Designing a minibinder against the flagellar secretion chaperone FliS

The binder covers a helical face in the C-terminal half of FliS, where leucines and aromatic side chains lie among polar and charged ones. This FliS comes from a Bdellovibrionales bacterium, and the binder is a helical protein of 92 residues. Nothing here has been measured: structures and effects on binding are all computed.

Target sequence: MNNKKPINAYRTTQANTASRGTLLLMMYEGAIRFIRLAIAANEQGKHDEKLEKIKRARAIVQELQRTLDYEKGGSLAFQLDRLYGFVNNRLMRGSIEKEPKVLEEAIEVLQTLLGGWREAVQNFEHSDKAVQKTNK

Starting binder: MDEFDDELWNGMAADLIEFFRRNLDDPEEFEEFEEELEEILERRESMSGEEAMEEIEELLEEFSDDFNFDEVARLRTIFVQYAPQFFVFIFF

The two are predicted to dock like this:
Amino acid sequence: MNNKKPINAYRTTQANTASRGTLLLMMYEGAIRFIRLAIAANEQGKHDEKLEKIKRARAIVQELQRTLDYEKGGSLAFQLDRLYGFVNNRLMRGSIEKEPKVLEEAIEVLQTLLGGWREAVQNFEHSDKAVQKTNK
Amino acid sequence: MDEFDDELWNGMAADLIEFFRRNLDDPEEFEEFEEELEEILERRESMSGEEAMEEIEELLEEFSDDFNFDEVARLRTIFVQYAPQFFVFIFF
């Protein structure tokens, strides 16, 4: 293969550097951001904006739930499914409740899981770099 | 297993012990939980990390039978946050 690839090859290489782990972290961060925006809209009395941000957050959580790999994940995949169901429940209740408590509970779960995923992704990248070094 | 980090196991144990200290009203039940958790952790070198996590999960279910929806969700969050370190290959 030559040293310089066509522009399409360059874009493919950029897509490959956006690992599944990075995508996962971005989805969690996105969901949390939308919930925080919903809480802010709630405090300002902007009901339509609150509902729109909750809808966006729910879409992300539903995609996380839909993409669970039960064959690879085993018990963890089932546990995650239950947690995503809890988050969806809190988001649905947040659509109709005036108090933001249930939305804060959804954030708490997602942030705790995000912390664990960040460490897992970081450890994988360290191990991957070590393998690349020794494999040369 | 110890190479995967005694700090991970100790951190998870500390979080679980604190959670049950707050949520089990009966001191004898809490002491029983502590003893059973410690026993699993003492045996962890003789089993895989996955086997140890499964035994801990069963213990959590035993002692959380009377927990409400919110308490179960909080407990599950604690447990799962430590599981990704062990199962990272599942998602990559």

Each candidate is made from, and compared with, the best design so far, called the reference. Substitutions are always in the binder, and the residues they contact belong to FliS.

What follows from p.Glu54Arg and p.Asp70Leu, given that Glu54 has no steady contact and Asp70 forms a salt bridge with FliS Arg90? Computed binding goes down, and the start remains the reference. The candidate has no reliable placement on the target, so neither charge change can be singled out.

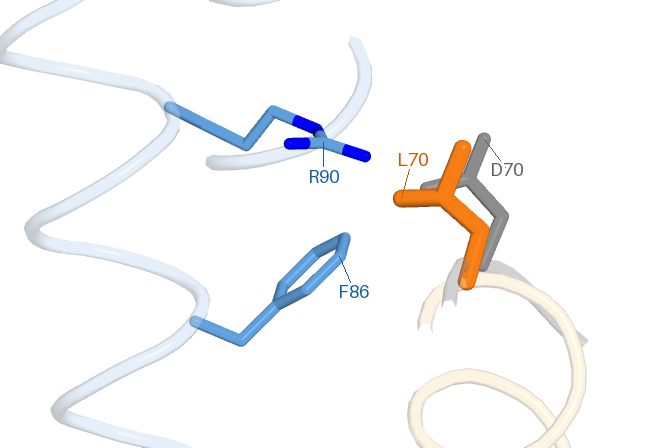
The p.Asp70Leu substitution, overlaid on the earlier pose near FliS Phe86 and Arg90, with the old side chain gray, the new one orange and target residues blue. Here and below, any dashes link polar atoms that lie close in one sampled model; the text goes by what most predictions agree on, which may be fewer bonds.

Binder Arg76 hydrogen-bonds to FliS Gln79 and lies against Leu83 and the like-charged Arg82, while binder Val88 rests on Phe124. How do p.Arg76Ala and p.Val88Met fare? They are predicted to impair binding, and the complex becomes uncertain. Alanine cannot reproduce arginine's reach or hydrogen bonding, which may contribute.

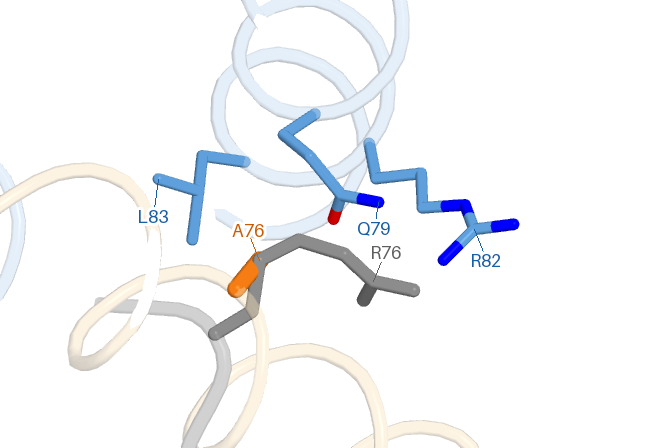
The p.Arg76Ala substitution with FliS Gln79, Arg82 and Leu83.

What about p.Ala83Glu and p.Ile90Leu, where Ala83 only grazes FliS Leu76, and Ile90 grazes Lys72 and Gly73? This candidate is far less likely to bind, by the model, and yields no dependable pose. A carboxylate beside the target's leucine could be costly, though it is not tested alone.

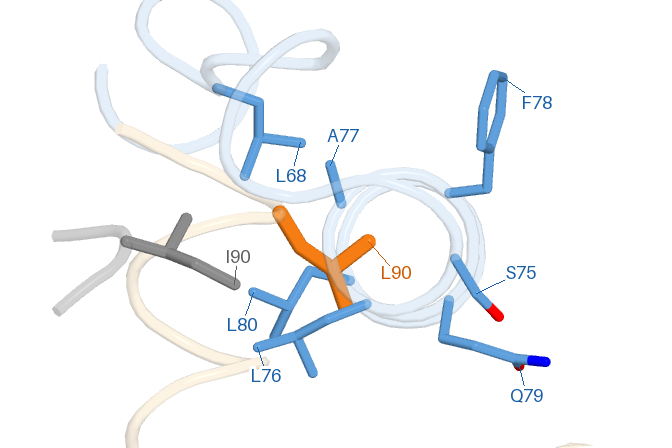
The p.Ile90Leu substitution, overlaid on the earlier pose near FliS Leu68, Ser75 and Leu76.

Binder Arg76 bonds to FliS Gln79, Thr77 touches Thr112, Gln85 meets Glu119 and bonds to Asn123, and Phe92 lies on Phe124. What is the effect of p.Arg76Gly, p.Thr77Val, p.Gln85Ser and p.Phe92Leu? Computed binding goes down sharply, with no trustworthy pose. Shortening several contact residues probably sacrifices packing, and glycine may loosen the helix.

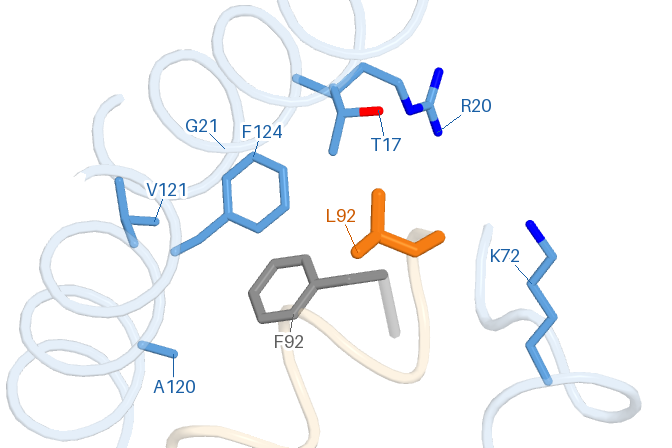
The p.Phe92Leu substitution with FliS Arg20, Lys72 and Phe124.

How do p.Glu45Asp, p.Phe69Tyr, p.Phe91Leu and p.Phe92Asn compare? Glu45 has no lasting contact, Phe69 packs against FliS Phe86 and Arg90, Phe91 against Trp117, and Phe92 against Phe124.

The set is predicted to improve binding and becomes the reference. The binder shifts: Tyr69 keeps FliS Phe86, Leu91 meets Leu24 and makes a backbone hydrogen bond to Arg20, and Asn92 brushes Arg20, Asp69 and Lys72. Asp45 stays clear. A less bulky tail may allow better seating, but no single substitution can be credited.

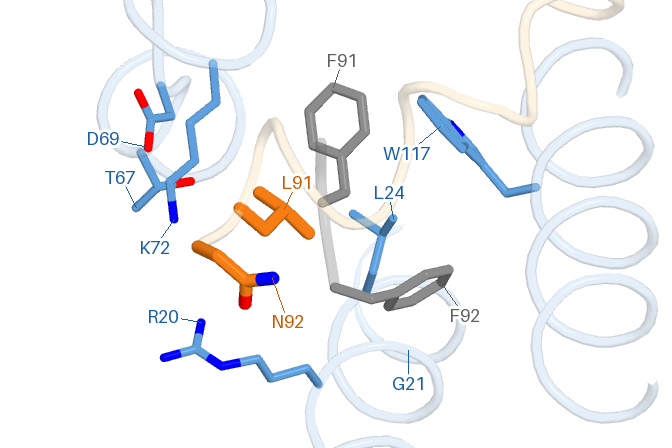
The p.Phe91Leu and p.Phe92Asn substitutions with FliS Arg20, Leu24, Asp69, Lys72 and Trp117.

What happens with p.Glu57Asp, p.Phe86Tyr, p.Ile90Asn and p.Leu91Phe? Binder Glu57 hydrogen-bonds to FliS Ser75 and Gln79, and binder Phe86 has no steady partner. Ile90 touches FliS Leu68 and Leu76 and bonds backbone to backbone with Asp69, while Leu91 engages Arg20 and Leu24.

The candidate is predicted to diminish binding greatly and is set aside without a clear pose. Polar asparagine may be a poor match for the target leucines that Ile90 covers.

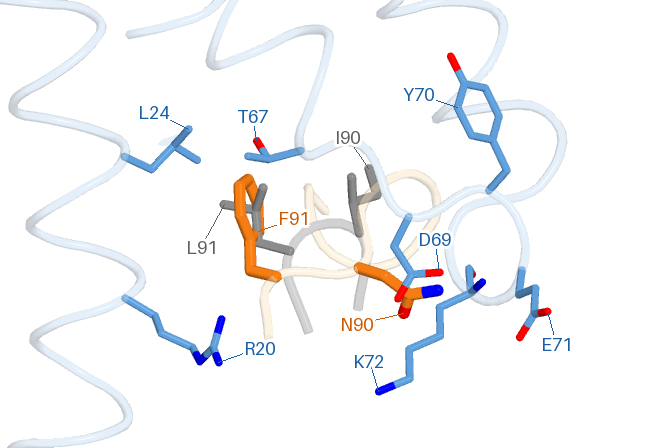
The p.Leu91Phe and p.Ile90Asn substitutions, overlaid on the earlier pose near FliS Arg20, Leu24 and Asp69.

With Tyr69 on FliS Phe86 and Leu91 at Arg20 and Leu24, what do p.Tyr69Gln and p.Leu91Ala do? Computed binding drops steeply, and no convincing complex emerges. Losing nonpolar surface at two distant sites at once is a plausible cause.

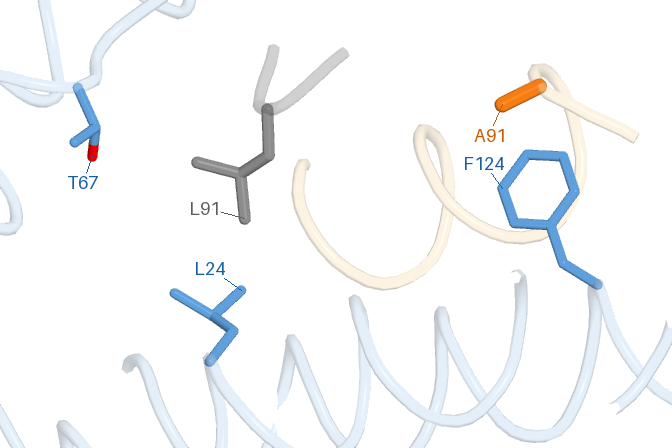
The p.Leu91Ala substitution, overlaid on the earlier pose near FliS Leu24, Thr67 and Phe124.

Met53 has no steady contact, and Pro84 just reaches FliS Ala120. How does the design respond to p.Met53Leu and p.Pro84Ile? It is far more likely to bind, by the model, and both are carried forward.

Ile84 packs against FliS Leu76 and Trp117, while Leu53 stays clear. Binder Val88 gains Ala120, although Phe4 loses Asn123 and Asp70 nears the like-charged Glu105. Isoleucine probably fills a hydrophobic site and restores the backbone hydrogen bond that proline denies a helix, though it is not isolated from Leu53.

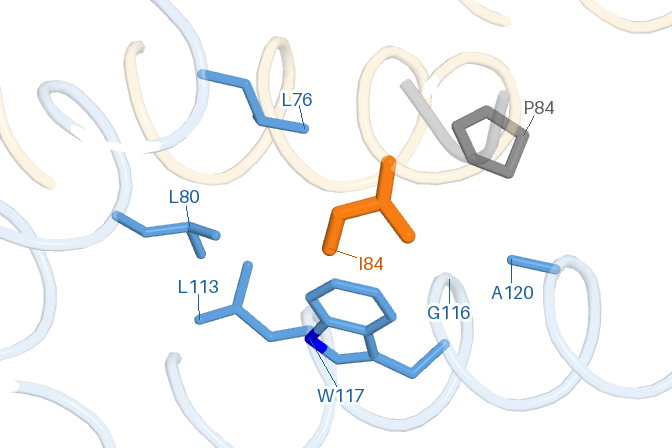
The p.Pro84Ile substitution with FliS Leu76, Trp117 and Ala120.

Asp70 pairs with FliS Arg90 but sits close to Glu105. What does p.Asp70Glu do alone? Computed binding goes up, giving a new reference. Glu70 has the same salt bridge and the same acidic neighbor, so the contacts do not explain the gain. Glutamate's greater reach or helix preference might.

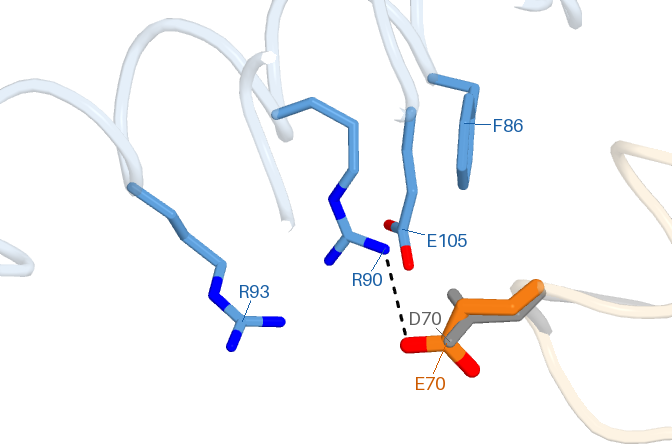
The p.Asp70Glu substitution with FliS Phe86, Arg90, Arg93 and Glu105.

What comes of p.Tyr69Phe, p.Arg76Tyr, p.Gln81Tyr and p.Leu91Met? Tyr69 now covers FliS Phe86, Asn89 and Arg90, Arg76 spans Gln79, Arg82 and Leu83, Gln81 touches Thr112, and Leu91 has no steady contact.

They are predicted to impair binding, so the reference stands. Phe69 keeps the same partners, Met91 finds none, and Tyr81 adds FliS Gly115 and Gly116. However, Tyr76 loses Leu83 and the bond to Gln79, and Ile84 leaves Gly116, which may outweigh the additions.

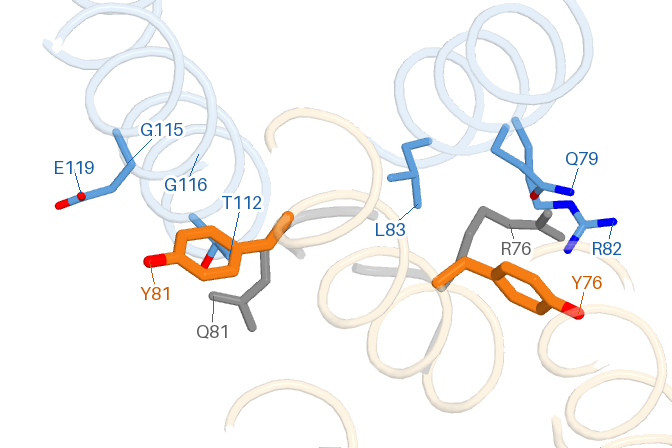
The p.Arg76Tyr and p.Gln81Tyr substitutions with FliS Gln79, Arg82, Thr112, Gly115 and Gly116.

Binder Arg76 bonds to FliS Gln79, Ile84 contacts Leu76, Gly116 and Trp117, Gln85 touches Gly116 and Glu119, and Asn92 is free. Where do p.Arg76Glu, p.Ile84Asp, p.Gln85Phe and p.Asn92Leu lead? The candidate is much less likely to bind, by the model, and cannot be placed reliably. Burying aspartate against leucine and tryptophan is one likely penalty.

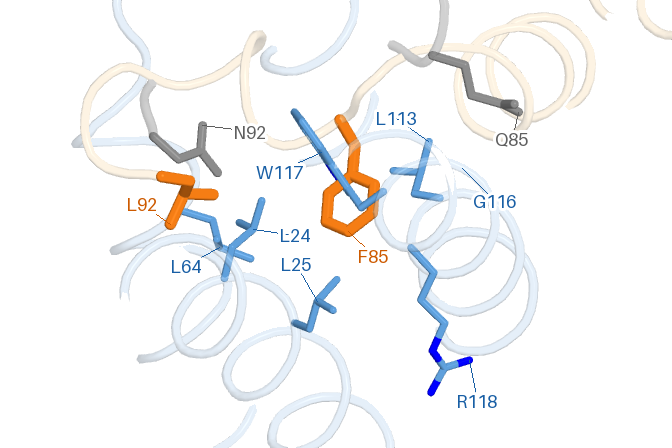
The p.Gln85Phe and p.Asn92Leu substitutions, overlaid on the earlier pose near FliS Leu24, Gly116 and Trp117.

What is the result of p.Glu50Phe, p.Glu57Ser, p.Glu70Leu and p.Phe79Tyr? Glu50 and Phe79 lack steady contacts, Glu57 bonds to FliS Ser75 and Gln79, and Glu70 pairs with Arg90 near Glu105.

Together they are predicted to boost binding and are kept. Leu70 packs against FliS Phe86 and Glu105, Ser57 still bonds to Gln79, Tyr79 touches Gln79 and bonds to Ser75, and Phe50 brushes Lys72. Binder Glu61 gains Phe78 and a bond to Gln79, and Arg74 pairs with Glu108. The salt bridge to Arg90 is dispensable here, perhaps because packing replaces it and a repulsion disappears. Leu70 also appeared in the first, weaker candidate, so its context seems to matter.

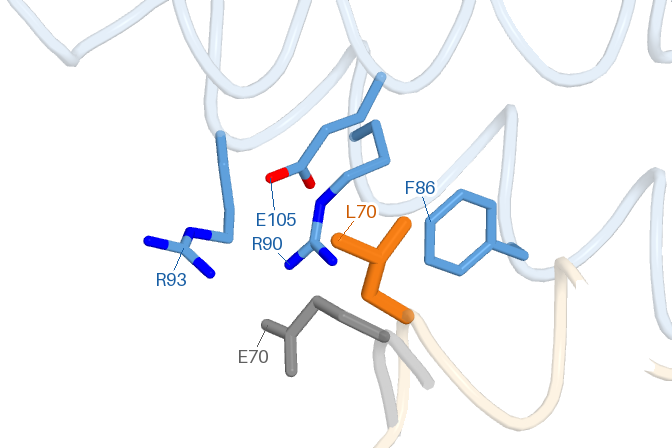
The p.Glu70Leu substitution with FliS Phe86, Arg90, Arg93 and Glu105.

Binder Leu41 and Phe86 have no steady partners, Gln81 touches FliS Thr112, and Phe87 lies on Lys72, Gly73 and Leu76. How do p.Leu41Met, p.Gln81Phe, p.Phe86Ile and p.Phe87Val perform? Computed binding goes up, and this becomes the reference.

Phe81 spreads over FliS Thr112, Gly115 and Gly116, Val87 retains only Leu76, and Met41 and Ile86 remain clear. Binder Phe4 regains Asn123 as Tyr79 loses Ser75. Glycines leave a flat surface that may suit a ring, although Tyr81 covered it in a weaker candidate.

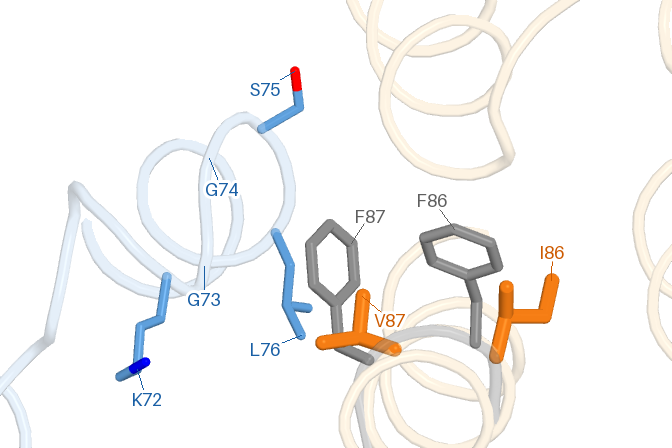
The p.Phe87Val and p.Phe86Ile substitutions with FliS Lys72, Gly73 and Leu76.

What do p.Tyr69Asp, p.Arg76Tyr, p.Ile84Val and p.Gln85Glu bring? Tyr69 covers FliS Phe86, Asn89 and Arg90, Arg76 engages Gln79, Arg82 and Leu83, Ile84 meets Leu76, Gly116 and Trp117, and Gln85 touches Glu119 and Ala120.

They are predicted to diminish binding markedly and are dropped. Asp69 gains a salt bridge to FliS Arg90 but loses Phe86, Tyr76 merely touches Gln79, and Val84 misses Gly116. Glu85 bonds to Asn123 but faces the like-charged Glu119. The new polar links apparently cannot repay the lost packing and added repulsion.

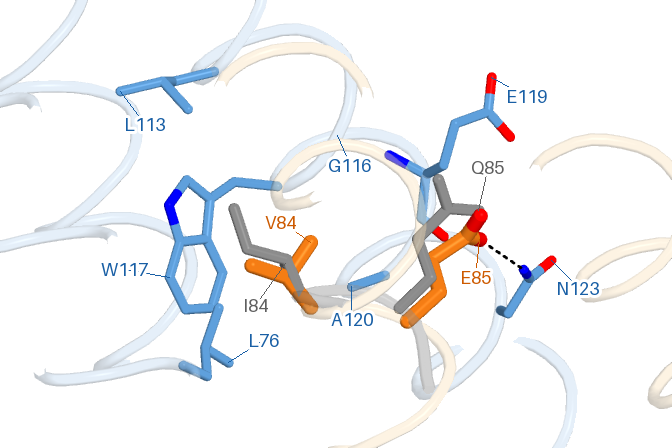
The p.Ile84Val and p.Gln85Glu substitutions with FliS Leu76, Trp117, Glu119 and Asn123.

Leu53 grazes FliS Ser75, Ser57 and Arg76 both bond to Gln79, and Phe81 covers Thr112, Gly115 and Gly116. What follows p.Leu53His, p.Ser57Ala, p.Arg76His and p.Phe81His? Computed binding goes down a long way, leaving the reference unchanged.

His81 keeps its patch and adds backbone bonds to FliS Thr112 and Gly116. But His53 loses contact, Ala57 only brushes Ser75, and His76 retains just Leu83. Binder Glu61 also lets go, so the collapse of hydrogen bonding around FliS Gln79 is a likely cause.

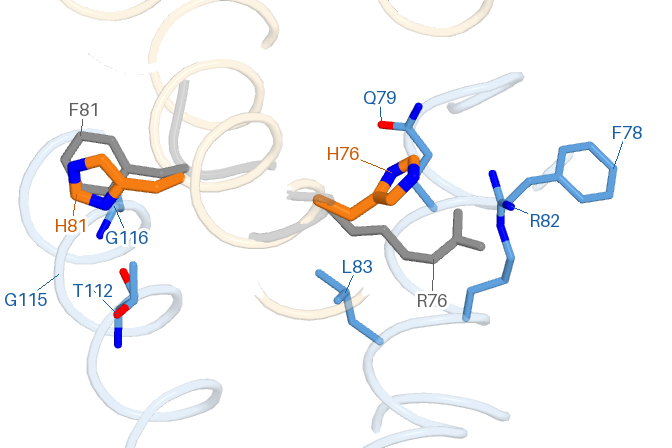
The p.Phe81His and p.Arg76His substitutions with FliS Gln79, Leu83, Thr112 and Gly116.

How do p.Tyr79Trp, p.Gln85Met, p.Ile90Val and p.Leu91Val turn out? Tyr79 lies on FliS Gln79, Gln85 touches Glu119 and Ala120, Ile90 grazes Lys129, and Leu91 grazes Lys72.

The candidate is less likely to bind, by the model, and is not kept. Trp79 extends to FliS Ser75 and Leu76, Met85 keeps only Glu119, Val90 loses contact, and Val91 meets Lys4 and Lys5. Binder Ser57 and Glu61 lose their bonds to Gln79, possibly crowded out by the larger ring.

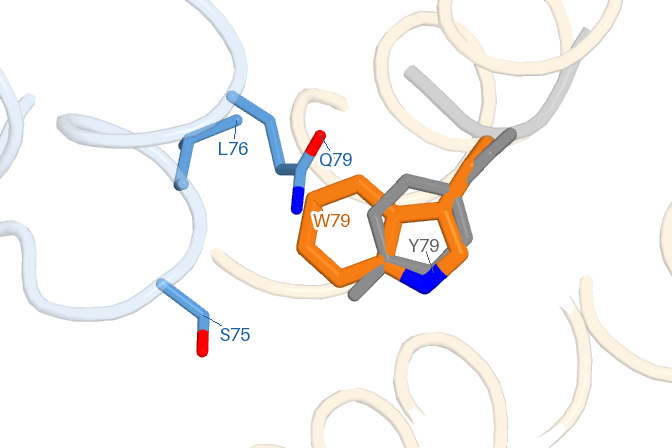
The p.Tyr79Trp substitution with FliS Ser75, Leu76 and Gln79.

What is the effect of p.Leu53Asn, p.Tyr69Met, p.Val80Leu and p.Val88Lys? Leu53 grazes FliS Ser75, and Tyr69 covers Phe86, Asn89 and Arg90. Val80 nestles among Leu76, Gln79, Leu80, Leu83 and Leu113, and Val88 rests on Trp117 and Ala120.

The set is predicted to impair binding and is rejected. The pose moves, Asn53 and Lys88 make no steady contact, and Met69 keeps only FliS Phe86. Leu80 loses Leu76 and Leu113, suggesting that it fits this site less well than valine.

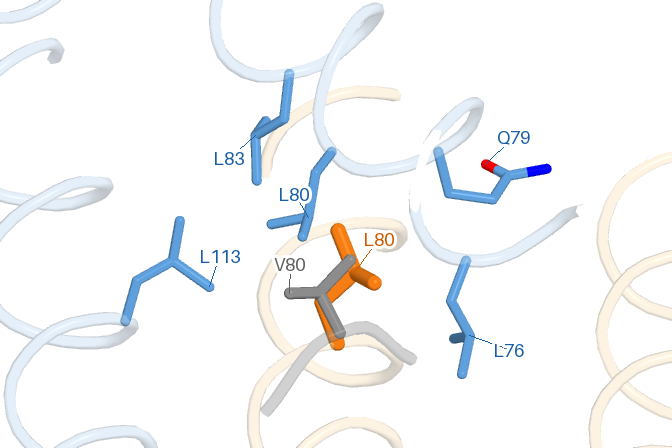
The p.Val80Leu substitution with FliS Leu76, Gln79, Leu80, Leu83 and Leu113.

The best design overall is the candidate that introduced Met41, Phe81, Ile86 and Val87. It also inherits Asp45, Phe50, Leu53, Ser57, Tyr69, Leu70, Tyr79, Ile84, Leu91 and Asn92. Its interface is modelled with confidence, and it is predicted to bind far better than the start.

Final binder: MDEFDDELWNGMAADLIEFFRRNLDDPEEFEEFEEELEEIMERRDSMSGFEALEEISELLEEFSDDFNYLEVARLRTIYVFYAIQIVVFILN

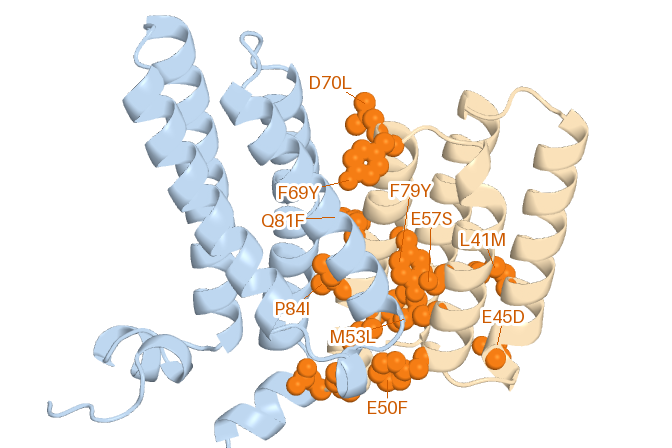
The final complex, with FliS pale blue, the binder pale orange and side chains that differ from the start as orange spheres.

The predictions favor a hydrophobic stripe along the binder's fourth helix, although most substitutions were tested only in groups. Compact, branched side chains carry it: Val80 among the target's leucines, Ile84 against Leu76 and Trp117, Val87 on Leu76, and Val88 on Trp117 and Ala120. Binder Phe81 covers the FliS glycines at 115 and 116, while Tyr69, Leu70 and Ala73 surround FliS Phe86.

At the edge, the predictions favor hydrogen bonds to FliS Gln79 from binder Ser57, Glu61 and Arg76, a salt bridge from Arg74 to FliS Glu108, and neutral Gln85 beside FliS Glu119. Every candidate that replaces Arg76 or Gln85 fares worse, though always with other substitutions present. The predictions argue against proline at binder position 84, charges at 83, 84 or 88, extra bulk at 79 or 80, and giving up the ring at 69.